# Edits to a minibinder against a RimI-like enzyme

The target is the ribosomal protein S18 acetylase RimI-like enzyme from Longibaculum muris.

Target sequence: MNIRYAIKKDYLGVENIMQQVQTMHVFWSPDIYQKVDIAMPKETFEILVFQKQLIVAEDENHQILGIVSFEEKQKQAIHLVKRNIIYIHVIAIDEKYRGQGIGRQLLDFMKKMAKDKHYDGLELSVNVHNQKAKSMYENYGFEEKSIHMNLKL

Starting binder: MSEGEREKFDRKREELGKKALKLFRKIKKLEENGIIDEEKIKEFRRLMSIMSNKYMGNSEETANYLMKFAN

This is the structural model for those sequences.
Amino acid sequence: MNIRYAIKKDYLGVENIMQQVQTMHVFWSPDIYQKVDIAMPKETFEILVFQKQLIVAEDENHQILGIVSFEEKQKQAIHLVKRNIIYIHVIAIDEKYRGQGIGRQLLDFMKKMAKDKHYDGLELSVNVHNQKAKSMYENYGFEEKSIHMNLKL
Amino acid sequence: MSEGEREKFDRKREELGKKALKLFRKIKKLEENGIIDEEKIKEFRRLMSIMSNKYMGNSEETANYLMKFAN
């Protein structure tokens, strides 16, 4: 297994995993997410590749096993401690390859990236209904930072 | 925010988004012809940073927003 920045040829493998992500979001929160024909438009993908904001895990046959979508953020305001972080927007494993430690290896890659740049940490959000992912993040060492709540009317 | 301020905000966001997508497509076409235009790349990244920080809240939403102006 190899973990690297995505390249243009990876689009179909990335879109396949993004469709699985979208399907899970629709299942958990159908009032917020809807089914779509394309989860990541090709030009969106190309921009993320160009900006080096997309990581893939691939097997020896170049099949895309998992992805990370992320950005580097500087948290700065007059009332805040200045911090540089990597914010993970998506970390997802193809359903066929889950339970093999790929998610941990992707997190290790992102943690190394943050350490190499002397950043203060990693941040992410997880759907409350995604208990498996939440447990994995807590076991990895993530702590709850805040809770986002809504009142449906 | 007043209605006039909201309209100006929305118009500027659209102007920057259209400019960013157009610039990305120019960069991509130049790259296909073996040309790396570092000044255009620097400007594209500047526009994406402004969009992300001032208008959209993050870079992924900015990239998705540009699709509003794609055919």

All structures here are modelled, and every effect on binding is a prediction drawn from them, not a measurement.

## The patch around target Phe50

The first candidate carries Phe44Ile in binder helix 2, where the original ring rests against target Phe50 and Gln51. Predicted binding is much weaker than for the starting design, which remains the baseline. The model cannot place this candidate reliably; a smaller, branched side chain probably covers the patch less well than a ring.

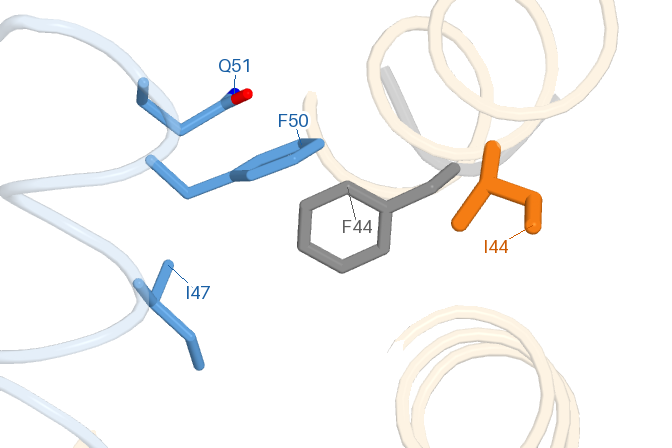
Phe44Ile laid onto the earlier pose, with the old side chain gray, the new one orange, and target Ile47, Phe50 and Gln51 blue. The close-ups each come from a single predicted structure, whose polar contacts are dashed; the text goes by what most predictions agree on, which may be fewer bonds.

Phe24Met/Ile41Thr changes two binder residues that contact target Phe50, with Phe24 in helix 1 also reaching target Glu46 and Ile47. By the model, this candidate is far less likely to bind. No dependable pose emerges. The hydrophobic enclosure of Phe50 may be disrupted, though neither edit can be blamed alone.

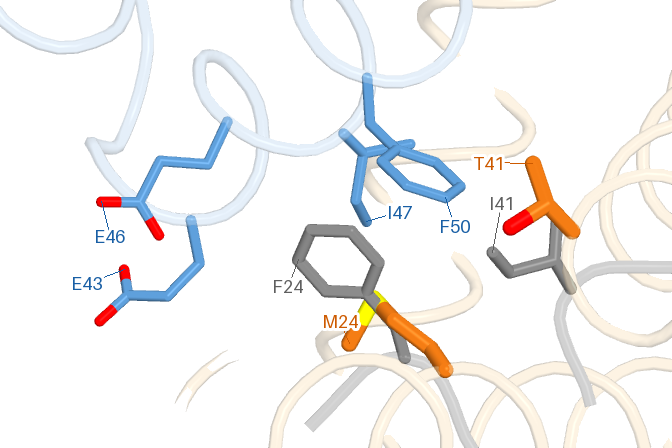
Phe24Met/Ile41Thr beside target Glu43, Glu46, Ile47 and Phe50.

Ile27Met replaces another helix 1 residue lying against target Phe50. Predicted binding is weaker. Methionine keeps that contact, and binder Arg25 adds packing against target Glu43, so the contacts do not explain the decline.

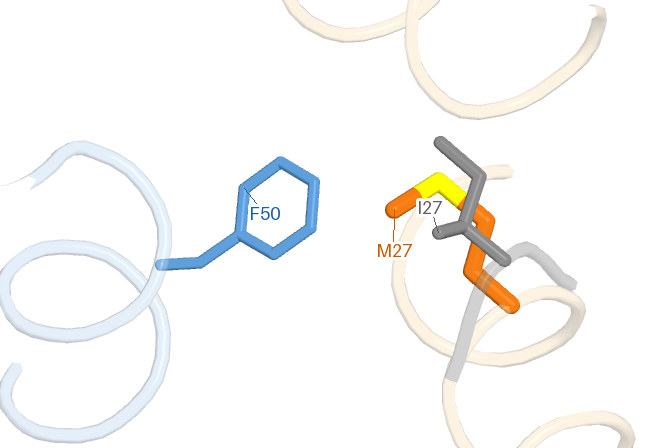
Ile27Met next to target Phe50.

## The target helix and neighbouring strands

In Lys28Ile/Ala63Val, the original helix 1 lysine forms salt bridges with target Glu43 and Glu46, and the helix 3 alanine touches target Ile47. Predicted binding is stronger, and the candidate becomes the baseline. Ile28 only grazes target Lys8 and Phe50, while Val63 spans target Thr44 and Ile47. Binder Glu60 shifts its hydrogen bond from target Ser69 to His89, and binder Asn64 loses its bond to Thr44. The lysine's salt bridges appear dispensable, but either edit could supply the gain.

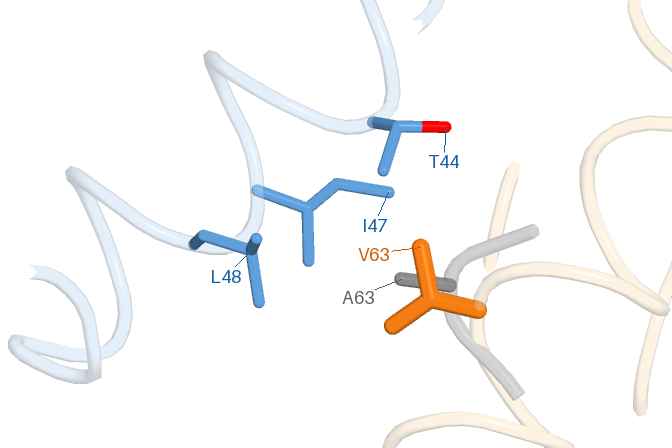
Ala63Val with target Thr44, Ile47 and Leu48.

Ser59Gly edits a binder loop residue that hydrogen-bonds to target Gln53 and Glu71. The model makes this candidate less likely to bind. Only the backbone bond to Glu71 survives, suggesting that the serine side chain helps hold the loop in this baseline.

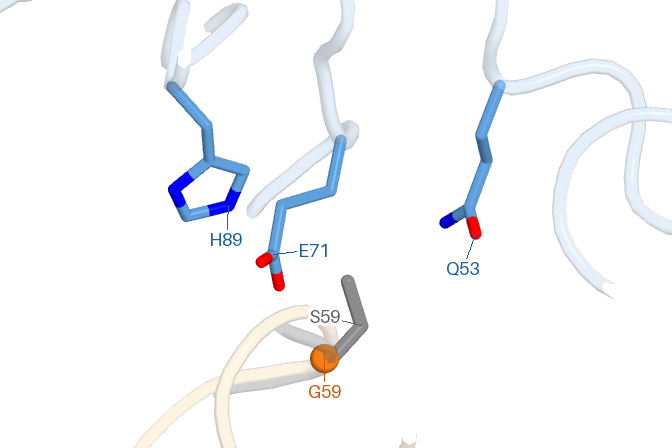
Ser59Gly near target Gln53, Glu71 and His89.

Glu61Leu alters a residue of the same loop that has no lasting contact with the target. Predicted binding strengthens, and the edit joins the baseline. Leu61 settles against target Leu48, Glu71 and His89, plausibly burying nonpolar surface while removing a negative charge near Glu71. Binder Ser52 now hydrogen-bonds to target Glu71 and Lys73, and binder Asn53 to the backbone of target Gln74, while binder Ser59 gives up its bonds to Gln53 and Glu71.

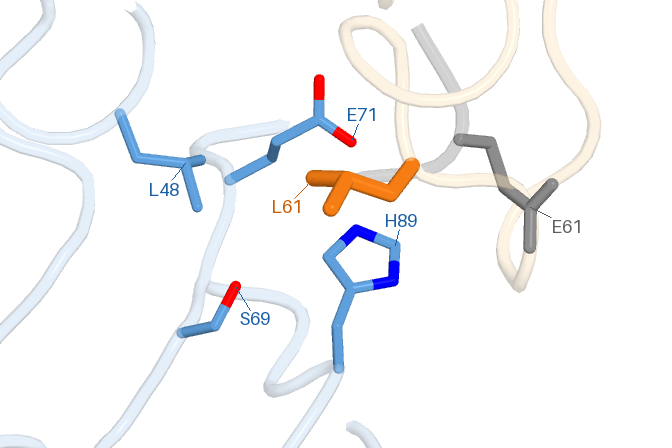
Glu61Leu, with the old binder laid onto the new pose, among target Leu48, Ser69, Glu71 and His89.

Thr62Arg/Met67Tyr changes helix 3, where threonine hydrogen-bonds to target Glu71 through backbone and side chain, and methionine lies against target Glu43 and Thr44. Predicted binding is much weaker. Arg62 forms a salt bridge with Glu71, Tyr67 meets target Pro41, and binder Leu61 loses contact with target Leu48 and Glu71. The added bulk may unseat that leucine, a cost the salt bridge apparently cannot repay.

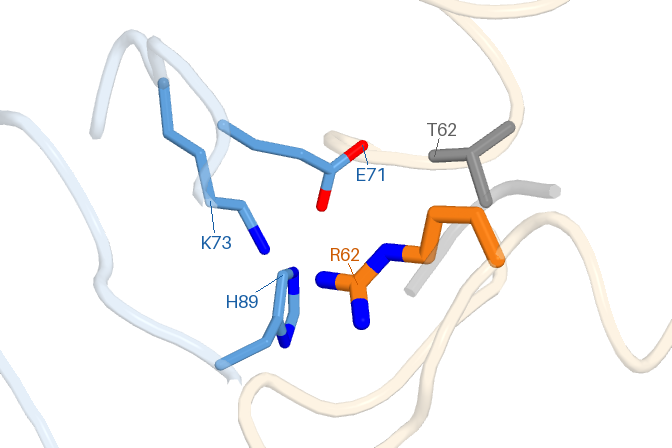
Thr62Arg with target Glu71, Lys73 and His89.

## Target Glu43 and the binder loop

Leu21His replaces a helix 1 residue in slight contact with target Glu43 and Ile47. The candidate is less likely to bind, by the model. His21 presses against Glu43 and hydrogen-bonds to it, but binder Arg45 loses its bond to target Gln51. The new polar contact may not offset that loss and the cost of shedding water.

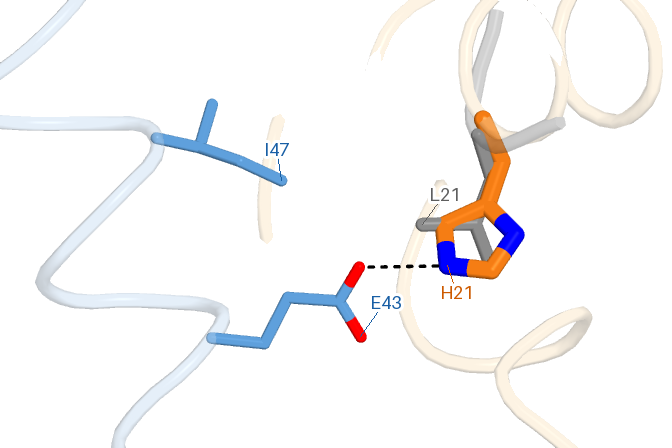
Leu21His beside target Glu43 and Ile47.

Arg25Lys/Asn58His edits a helix 1 arginine salt-bridged to target Glu43 and a loop asparagine that hydrogen-bonds to target Lys75 and rests on Tyr87. Predicted binding weakens. His58 keeps the asparagine's contacts and binder Ser59 gains a backbone bond to target His89, but Lys25 scarcely reaches Glu43. The lost salt bridge is a plausible cause, though it is not isolated.

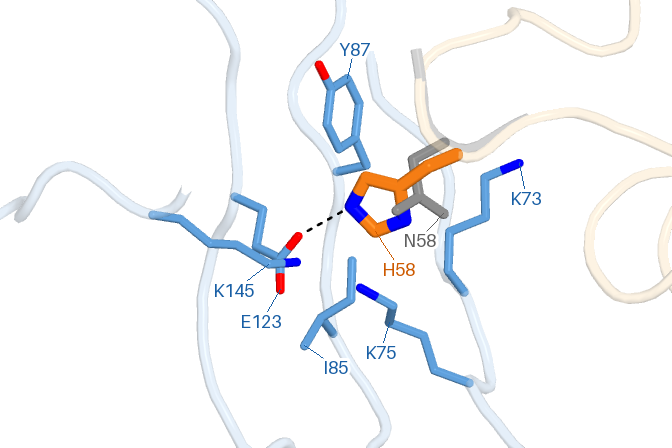
Asn58His among target residues including Lys73, Lys75 and Tyr87.

Arg25Gln/Asn64Leu changes the same arginine and a helix 3 asparagine that only brushes target Thr44. The modelled result is much weaker binding. Gln25 offers Glu43 a hydrogen bond in place of the salt bridge, Leu64 stays peripheral, and binder Leu61 parts from target Leu48. Lost charge pairing and looser packing may both contribute.

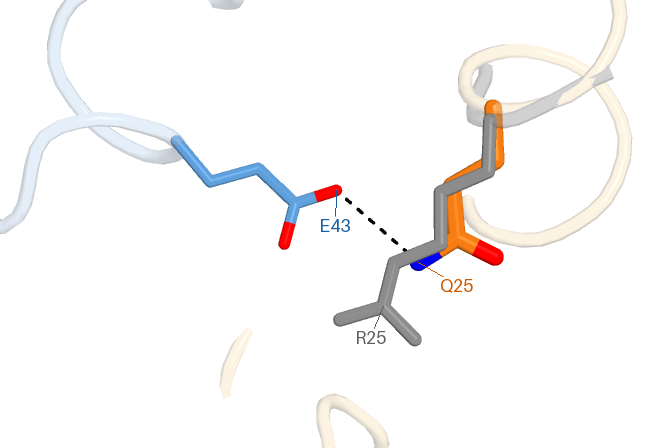
Arg25Gln facing target Glu43.

Ser59Gly/Val63Ala/Asn64Ser alters the loop serine, now resting on target Tyr87, the valine against target Thr44, Ile47 and Leu48, and the asparagine near Thr44. This candidate is more likely to bind, by the model, and becomes the baseline. Gly59 skims target Tyr87 and His89, Ala63 retains Ile47 and Leu48, and Ser64 remains marginal. Binder Leu66 gains contact with Ile47, so smaller side chains may let helix 3 seat better, although no single edit can be credited. Glycine is perhaps tolerated now because the serine's earlier hydrogen bonds are already gone.

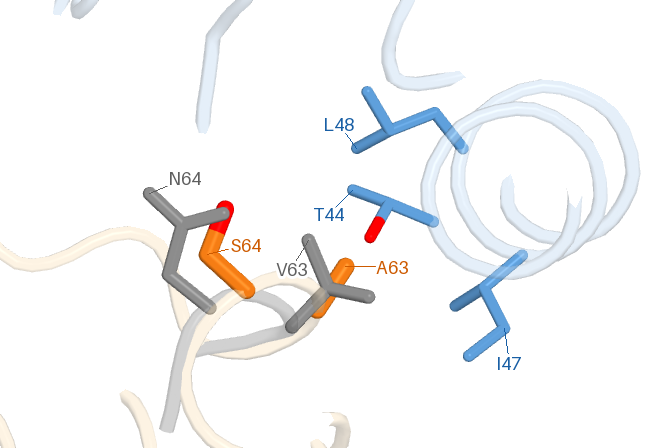
Val63Ala/Asn64Ser with target Thr44, Ile47 and Leu48.

## Both flanks and the central helix

Glu60Arg/Leu66Phe/Ala70Arg replaces the leucine on target Ile47 and two loop residues with faint contacts, Glu60 near target Glu71 and His89 and Ala70 near target Glu43. Predicted binding is weaker. Phe66 keeps Ile47, and neither arginine engages firmly. Binder Met48 gains contact with target Gln51, but binder Met67 leaves target Glu43 and Thr44, possibly because larger residues shift helix 3.

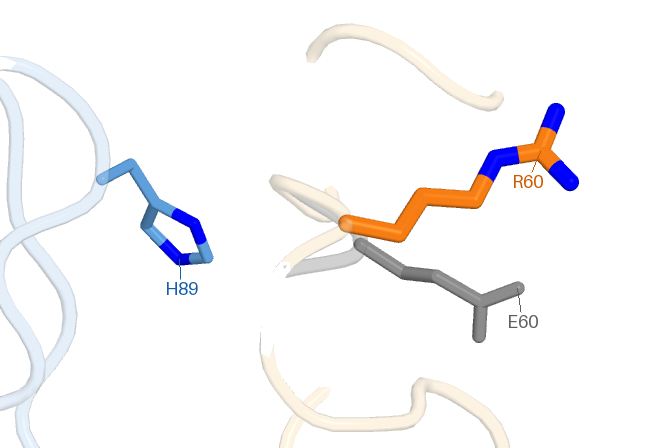
Glu60Arg near target His89.

Ser52Tyr edits a helix 2 serine that hydrogen-bonds to target Glu71 and, through its backbone, to Lys73. Predicted binding is essentially unchanged, and the baseline stays. Tyr52 keeps the backbone bond and spreads over target Glu71, Glu72, Lys73 and His89. Binder Asn58 switches from target Lys75 to Lys73, while binder Leu66 and Met67 lose target Ile47 and Thr44, respectively. Gains and losses seem to cancel.

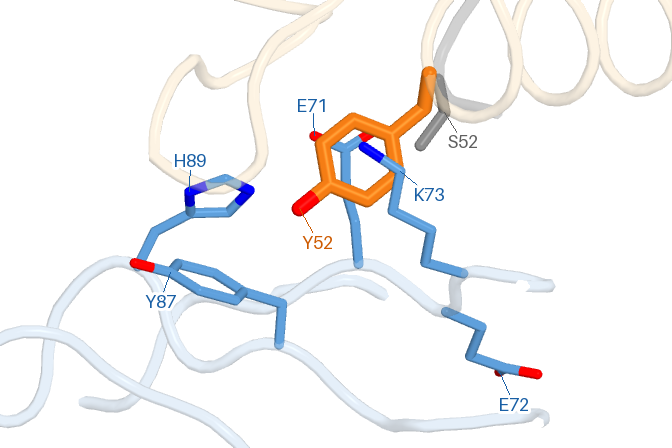
Ser52Tyr with target Glu71, Glu72, Lys73, Tyr87 and His89.

Arg25Glu/Ser64Glu changes the arginine paired with target Glu43 and the serine at the edge of target Thr44. By the model, binding is less likely. Glu25 holds no persistent contact, Glu64 stays marginal, and binder Met67 loses Thr44. An acid facing Glu43 probably trades attraction for repulsion, though the second edit may contribute.

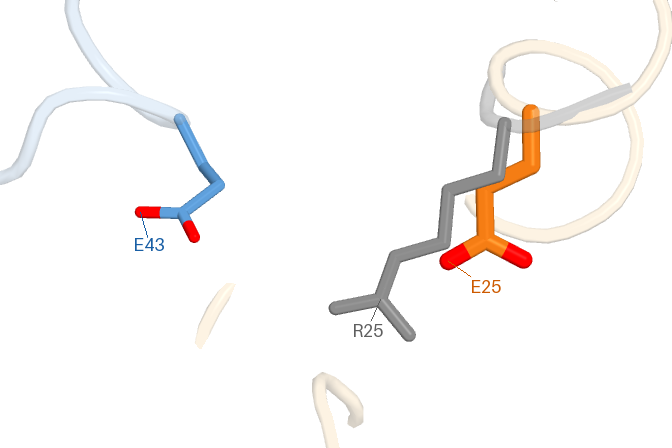
Arg25Glu opposite target Glu43.

Phe44Ser replaces the ring lying on target Phe50 and Gln51. Predicted binding is weaker. Ser44 hydrogen-bonds to Gln51, which binder Met48 now also contacts, but the serine does not reach Phe50, and binder Met67 loses target Thr44. As with isoleucine, the missing aromatic surface is the likely cost.

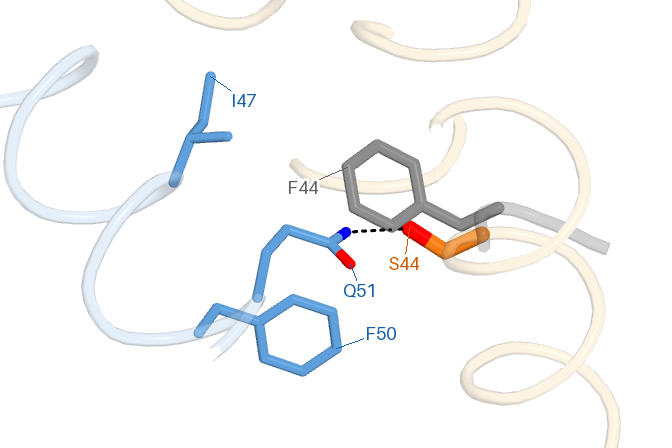
Phe44Ser beside target Ile47, Phe50 and Gln51.

Met67Glu changes the helix 3 methionine against target Glu43 and Thr44. The model finds it about as likely to bind, and the edit is not kept. Glu67 contacts target Pro41 and Thr44 and hydrogen-bonds to the latter, perhaps balancing the contact that binder Leu66 loses with target Ile47.

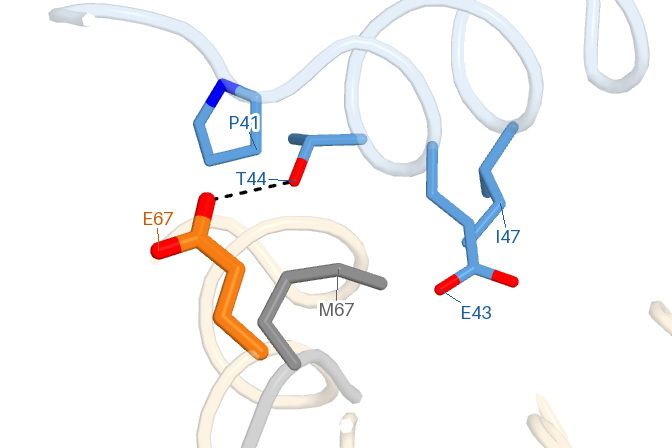
Met67Glu with target Pro41, Glu43, Thr44 and Ile47.

## The whole interface

The best design carries Lys28Ile/Ser59Gly/Glu61Leu/Asn64Ser, with position 63 back at alanine. Its predicted binding is much stronger than the starting design's, and its interface is modelled with confidence.

Final binder: MSEGEREKFDRKREELGKKALKLFRKIIKLEENGIIDEEKIKEFRRLMSIMSNKYMGNGELTASYLMKFAN

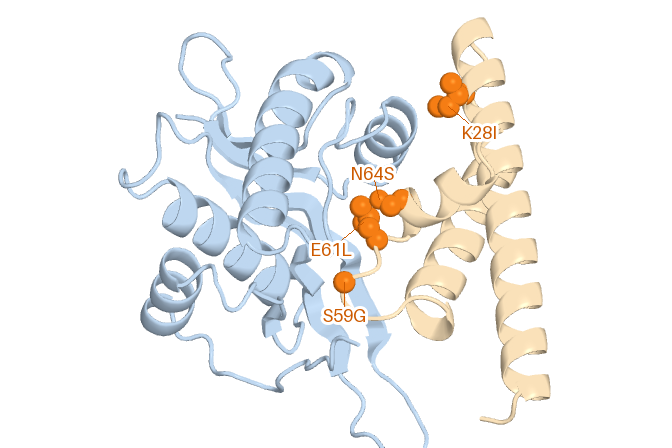
The final complex, with the target pale blue, the binder pale orange, and side chains that differ from the start as orange spheres.

The predictions favor a hydrophobic cradle for target Phe50, built from binder Phe24, Ile27, Ile41 and Phe44, with single edits supporting the ring at 44 and isoleucine at 27. They also favor leucine at binder position 61, between target Leu48, Glu71 and His89, the only gain traced to one edit.

Around these anchors, the favored binder hydrogen-bonds to the target strands through Ser52, Asn53, Asn58 and Thr62, and covers target Ile47 with Ala63 and Leu66. Binder Arg25 appears to suit target Glu43: every replacement accompanies weaker predicted binding, though always alongside another edit. Binder positions 52 and 67 tolerate tyrosine and glutamate, respectively, and position 28 need not be charged.

The predictions argue against smaller or polar side chains in the Phe50 cradle, and against combinations of bulky edits along helix 3. They do not reliably reward a new hydrogen bond or salt bridge when existing contacts are lost in exchange.